Interviewer: The target is a DUF4429 domain-containing protein from Ignavibacteriota, possibly just one domain: MLYSIPFSFPETYGGLAETDGIARFDGEHLTLEFQVRDSVFGVVKSEVKEITLPVEEIATVHYKRGRFSGRLSIRSHKIVQEIPVQKGGEFILSFKRRHRDEGEEFASILQLRVSEAKLRRLEGE

The starting binder is a nanobody: QVQLVESGGGLVQAGGSLRLSCAASGFTNNNYLVAWYRQAPGKEREWVAAILWSTGSTKYADSVKGRFTISRDNAKNTVYLQMNSLKPEDTAVYYCYVLASNHYWGQGTQVTVSA

In silico complex, binder last:
């Protein structure tokens, strides 16, 4: 089953630009598809970028449900160059208020699959 | 291949002026915006001025309005930030940013304003 949810990268551009993105998860790969859009003049848009991470590259997943947004924090084992803001391999996906419940479900499924992949690695040792 | 090179940073006394330059190369059209960002130690990166290349339209953050001016030189593919009436709180690394078909960050230039 393919799960998809609209997202943005929070606080990436200080209000000068925003991201429009779709996060997709098929149980094995997290795919981020996004575009950077000018919020000041409303004229300029980047090309669409696509990033794919297998669950084995994800170290931690944490979801915070806020009043006005949902935030999914993901830490990867390696730096993902194309993601605009990272701190120590951690990046955040922000979901709009109307998608907070979908965001919680998306995060739960991702966390489950990441945990299962980690357990399989430990069992094989 | 897009390249951004900032220059013009340095040490200056409060009340002084500096002009930053961002030389941009490798763009294929004029549908882009250029912005100056700054980041002080321990603070988040913030934009201070932006210019839309196609029209020359500009926008400024409230903290720098009336003191900073962004401009362009089409012949040199260069954007300038004229910083006047500098204050110690303007001390930061200043970054050139371009949004076009892709987005690009410069490596930054240090501006230090002493009391």
């Amino acid at each position: 089953m393919l799960y998809s949810i609209p997202f943005s990268f929070p606080e990436t551009y200080g209000g000068l630009a925003e991201t429009d993105g779709i996060a997709r998860f098929d149980g094995e790969h997290l795919t981020l598809e996004f575009q950077v859009r000018d919020s000041v003049f409303g004229v300029v848009k980047s090309e669409v970028k696509e990033i794919t991470l297998p669950v084995e590259e994800i170290a931690t997943v944490h979801y915070k449900r806020g009043r006005f947004s949902g935030r999914l924090s993901i830490r990867s084992h390696k730096i993902v160059q194309e993601i605009p803001v990272q701190k120590g391999g951690e990046f955040i996906l922000s979901f709009k208020r109307r998608h907070r419940d979908e965001g919680e479900e998306f995060a739960s499924i991702l966390q489950l699959r990441v945990s299962e992949a980690k357990l399989r690695r430990l069992e094989g040792e | 291949q897009v390249q951004l090179v900032e220059s013009g940073g340095g040490l200056v006394q409060a009340g002084g002026s500096l002009r930053l330059s961002c030389a941009a190369s490798g763009f294929t059209n004029n549908n882009y915006l250029v912005a100056w960002y700054r980041q002080a130690p321990g603070k988040e990166r913030e934009w201070v001025a932006a210019i839309l290349w196609s029209t020359g339209s500009t926008k400024y953050a409230d903290s720098v309005k009336g003191r900073f001016t962004i401009s362009r030189d089409n012949a040199k593919n260069t954007v300038y930030l004229q910083m006047n009436s500098l204050k110690p709180e303007d001390t930061a690394v200043y970054y050139c940013y371009v949004l076009a078909s892709n987005h690009y960050w410069g490596q930054g230039t240090q501006v230090t304003v002493s009391a």

How does it sit?

Designer: Numbering each chain sequentially, the binder's L33, Y37, W47, L52 and Y97 cover a greasy surface formed by target loop residues Y13, L16, V40, F41 and V43. CDR3 reaches target V36, E47 and K49. All structures and binding outcomes here are computed predictions, not measurements.

Interviewer: The first variant makes Y32V and N102D. Binder Y32 grazes target V44, and N102 hydrogen-bonds to target K49. Is tighter binding predicted?

Designer: Yes, tighter, so this becomes the parent sequence. V32 still only grazes, while D102 forms a salt bridge with target K49. Charge pairing probably helps, though neither change is tested alone.

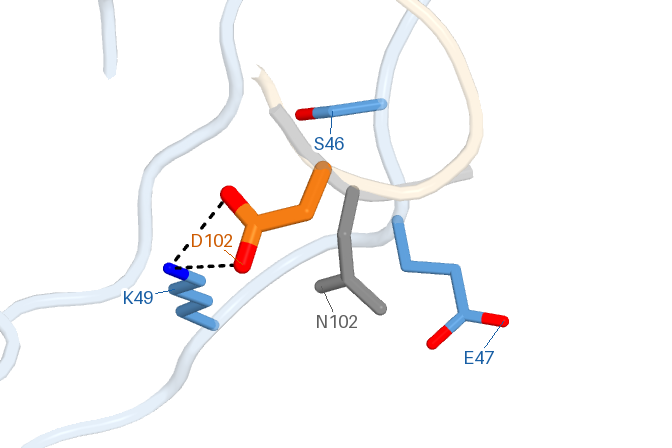
N102D beside target S46, E47 and K49, with the old side chain gray, the new orange and the target blue. Throughout, dashed lines are the polar contacts of just the one model drawn; the description keeps to bonds found in a majority of the models.

Interviewer: Next come L33V and A50K. Binder L33 contacts target L16, D38, F41 and V44; A50 touches target F41. Does predicted binding improve?

Designer: No, it declines sharply, and no reliable pose emerges. Valine may reach too little of the patch, or lysine may bury a charge.

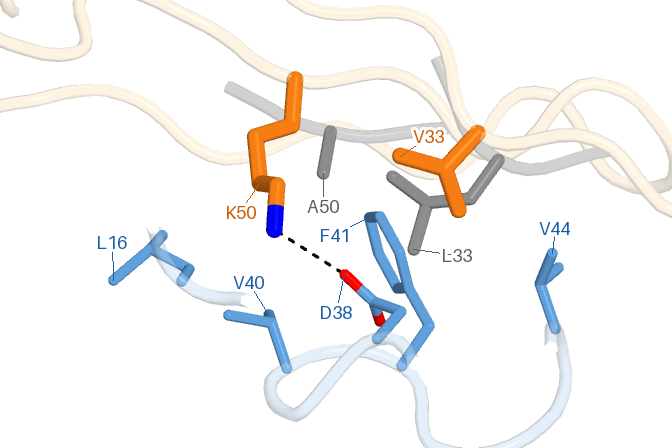
L33V and A50K with target L16, D38, V40, F41 and V44.

Interviewer: Take T58A and Y97D. Binder T58 brushes target F41, and Y97 rests against target Y13 and L16. Is this expected to bind worse?

Designer: Yes, much worse, with its placement uncertain. I suspect the cost of replacing a ring with a charge on a hydrophobic surface.

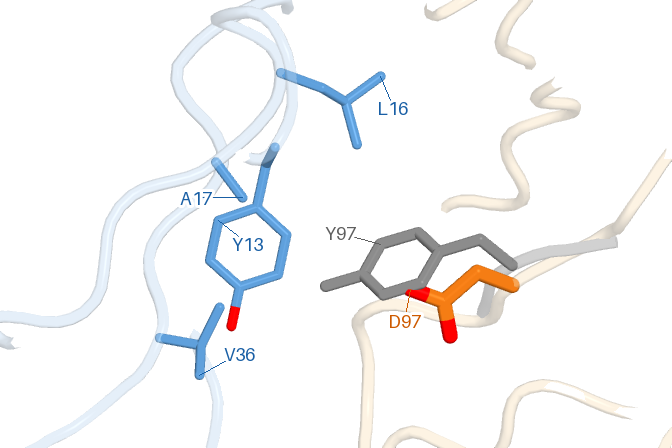
Y97D, overlaid on the parent's pose, with target Y13, L16, A17 and V36.

Interviewer: Give a predicted verdict on L33H and H103L. Binder L33 occupies that greasy patch; H103 hydrogen-bonds to target Y13 and touches target V36.

Designer: About the same, so the parent stays. H33 hydrogen-bonds to target D38 and keeps touching F41 and V44, while L103 lies against target Y13 and V36. Binder R45 gains a salt bridge to target E11, but binder Y37 loses its backbone bond to target Y13. Gains and losses may cancel.

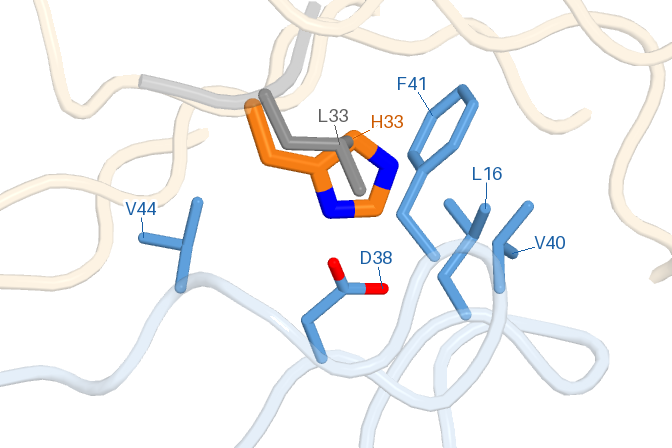
L33H with target L16, D38, V40, F41 and V44.

Interviewer: In L52F with A100Q, the old leucine meets target F41 and V43, and the alanine skims target V44 through S46. Is the modelled binding tighter?

Designer: No, far weaker, without a dependable pose. Both side chains grow, so crowding is plausible.

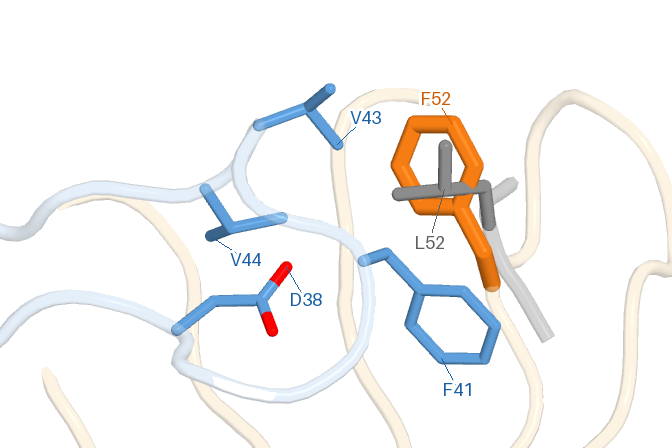
L52F with target D38, F41, V43 and V44.

Interviewer: Now V32Y and H103D. Binder V32 grazes target V44, and H103 contacts target Y13 and V36. Does the prediction improve?

Designer: No, it is on a par, and neither is kept. D103 retains the hydrogen bond to target Y13 and adds a salt bridge to target K49, but binder L33 loses target L16 and V44. With binder D102 already there, a second acid may add little.

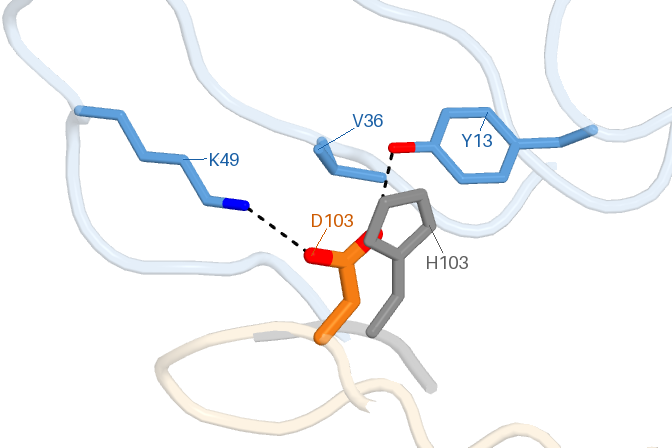
H103D with target Y13, V36 and K49.

Interviewer: Consider Y97L and D102S. The tyrosine lies against target Y13 and L16; the aspartate pairs with target K49. Is predicted binding worse?

Designer: Yes, far worse, and the pose is doubtful. Ring and salt bridge disappear together, so either loss could be responsible.

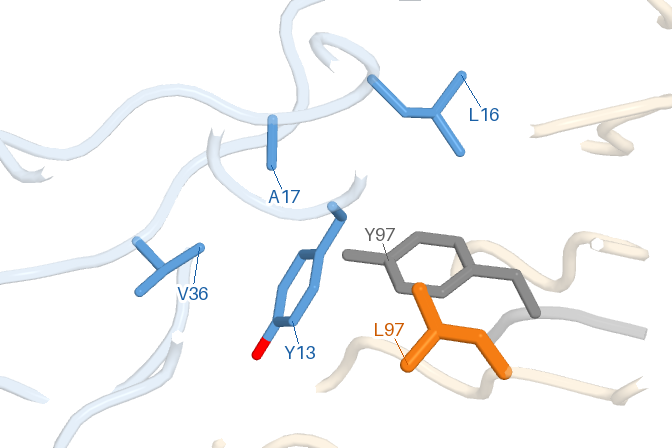
Y97L with target Y13, L16, A17 and V36.

Interviewer: What is the computed verdict on T28K and H103V? Binder T28 has no lasting contact, while H103 still meets target Y13 and V36.

Designer: Tighter, and both enter the parent sequence. K28 stays clear of the target. V103 touches target Y13 and V36 without the hydrogen bond, while binder A35 and A50 lose some contact. A compact hydrophobe may suit this spot, but the contacts don't clearly explain the gain.

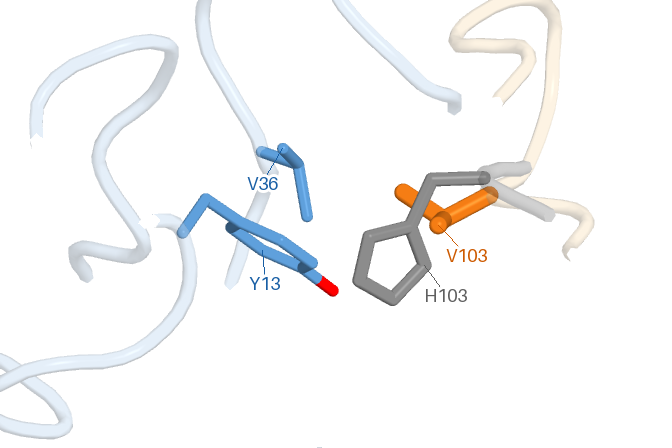
H103V with target Y13 and V36.

Interviewer: Then A50T and Y97A. Binder A50 now only brushes target L16 and F41, and Y97 covers target Y13 and L16. Is tighter binding expected?

Designer: No, much weaker. T50 reaches target L16, but A97 makes no steady contact, and binder N31 loses target V44. Removing the ring probably leaves a hollow.

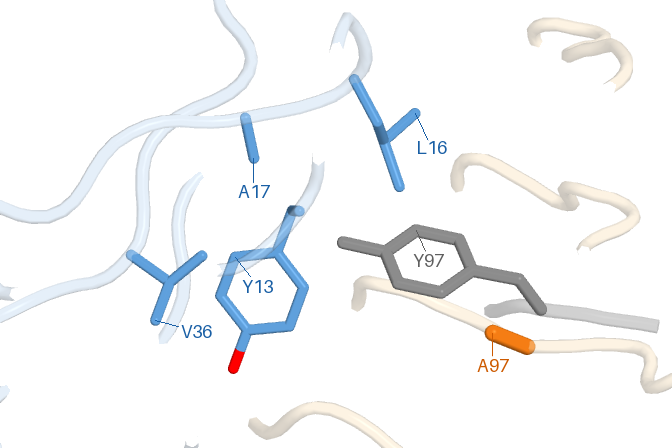
Y97A with target Y13, L16, A17 and V36.

Interviewer: What about L33N, I51S and V103A? Binder L33 contacts target L16, D38, F41 and V44, I51 skims target F41, and V103 touches target Y13 and V36. Any predicted improvement?

Designer: No, a steep decline, with no trustworthy pose. All three remove hydrophobic surface, which may weaken the interface or the nanobody's own core.

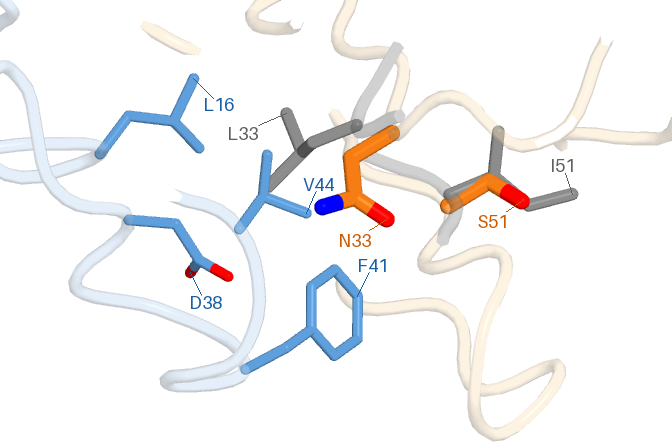
L33N and I51S, overlaid on the parent's pose, with target L16, D38, F41 and V44.

Interviewer: Another combines L33Y, L99K and D102Y. Binder L33 sits by target F41, L99 contacts target V36, D38 and V44, and D102 pairs with target K49. Is it predicted to bind worse?

Designer: Yes, much worse, and it cannot be placed reliably. Added bulk, a charge among valines and the lost salt bridge are all suspects.

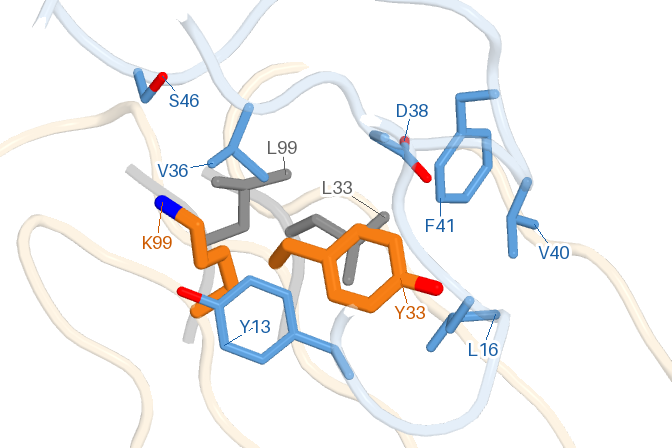
L33Y and L99K with target Y13, L16, V36, D38, V40, F41 and S46.

Interviewer: Your predicted verdict on N31P and I51V? Binder N31 leans on target V44, and I51 brushes target F41.

Designer: Far looser, with an uncertain pose. Such modest contacts hardly explain that, though proline might distort CDR1.

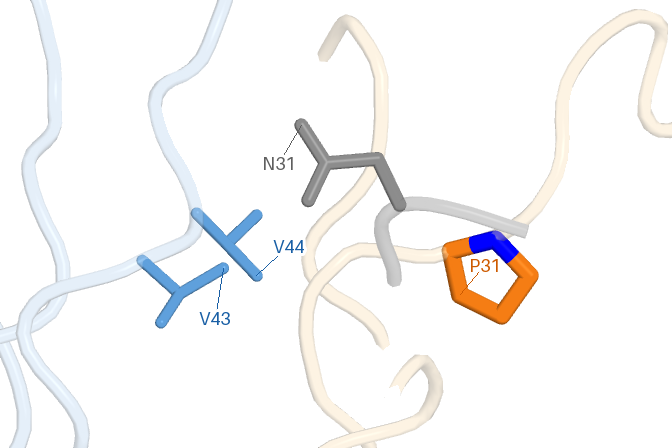
N31P, overlaid on the parent's pose, with target V43 and V44.

Interviewer: Next are A50Y, L52R and D102N. Binder A50 skims target L16 and F41, L52 meets target F41 and V43, and D102 pairs with target K49. Tighter, as modelled?

Designer: No, far weaker, lacking a credible pose. The starting design accommodates N102, so I suspect mainly the bulk and charge introduced near target F41.

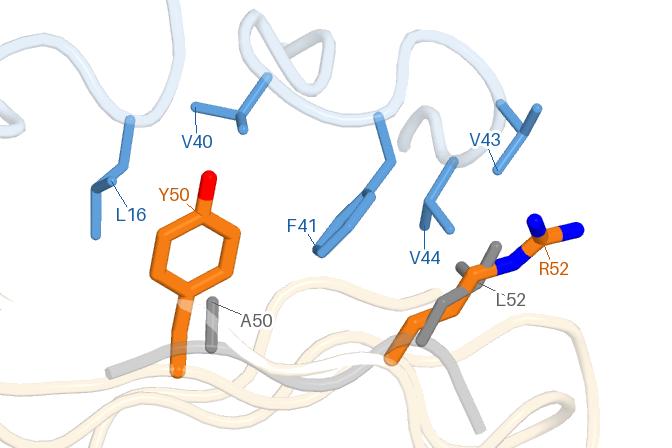
L52R and A50Y with target L16, V40, F41, V43 and V44.

Interviewer: Take N31I, K59R and V103K. Binder N31 touches target V44, K59 lies along target V40 and F41, and V103 meets target Y13 and V36. Does predicted binding improve?

Designer: No, it drops greatly, and the pose is unresolved. K103 might be repelled by target K49, but the three effects cannot be separated.

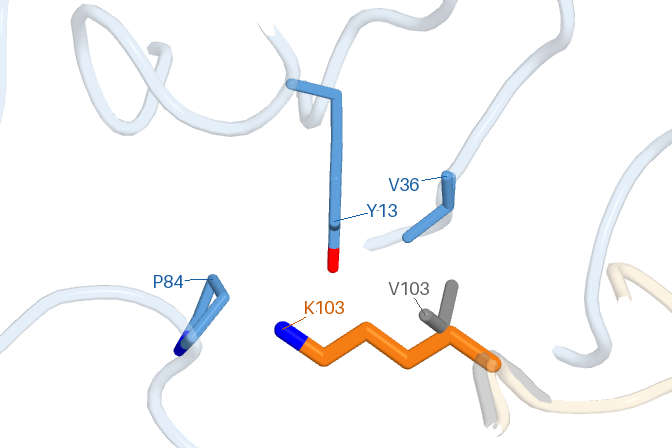
V103K, overlaid on the parent's pose, with target Y13, V36 and P84.

Interviewer: Now V32I, S54A and Y97F. Binder V32 grazes target V44, S54 has no steady partner, and Y97 rests on target Y13 and L16. Is worse binding expected?

Designer: No, better, and all three join the parent sequence. F97 keeps both contacts, I32 still only grazes, and A54 stays clear. Binder W47 and A50 gain contact with target V40 and F41 respectively, while binder N31 loses target V44. The ring without its hydroxyl may suit this greasy site, though the credit is shared.

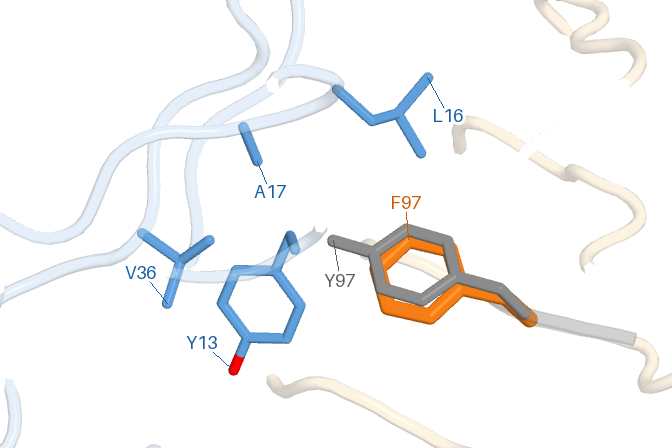
Y97F with target Y13, L16, A17 and V36.

Interviewer: And the computed verdict on I32Y with L99F? Binder I32 brushes target V44; L99 contacts target V36, D38, V44 and S46.

Designer: Much looser, so the parent stays. Y32 remains marginal. F99 additionally reaches target R37 and K45, but the binder's L33, V103 and W105 lose target V44, V36 and Y13 respectively. The larger ring may prop the surfaces apart.

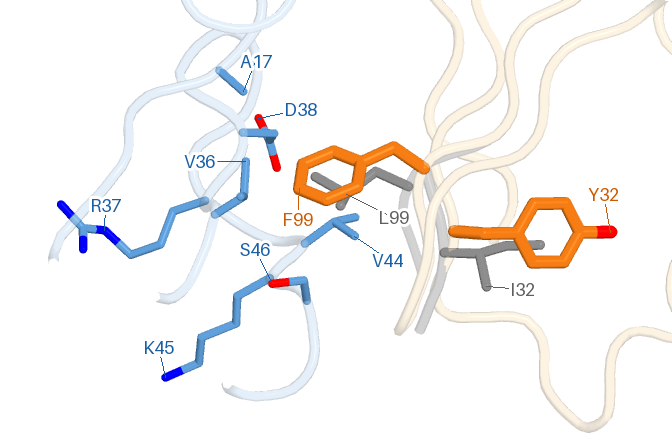
L99F and I32Y with target A17, V36, R37, D38, V44, K45 and S46.

Interviewer: Which design comes out best overall?

Designer: The one carrying T28K, Y32I, S54A, Y97F, N102D and H103V, predicted to bind far better than the start, with a confidently modelled interface: QVQLVESGGGLVQAGGSLRLSCAASGFKNNNILVAWYRQAPGKEREWVAAILWATGSTKYADSVKGRFTISRDNAKNTVYLQMNSLKPEDTAVYYCFVLASDVYWGQGTQVTVSA

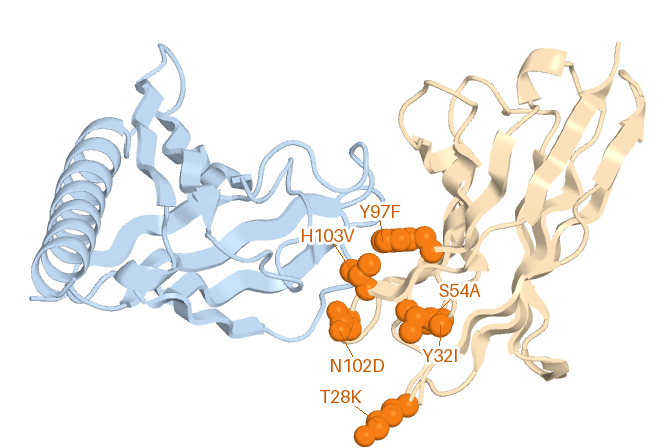
The final complex, with the target pale blue, the binder pale orange and side chains differing from the start as orange spheres.

Interviewer: So what does this target want?

Designer: The predictions favor a snug hydrophobic face with polar anchors. Target Y13 and L16 suit an aromatic ring at binder 97, supported by Y37 and W47. Around target F41 and V44, they favor leucines at binder 33, 52 and 99 and a small residue at 50, though histidine appears tolerable at 33. In CDR3, they favor valine at 103, aspartate at 102 facing target K49, and S101's backbone bond to target E47.

They disfavor losing the ring at 97, enlarging 50, 52 or 99, and putting charges into the greasy patch. Since the changes always come in groups, these preferences remain inferences.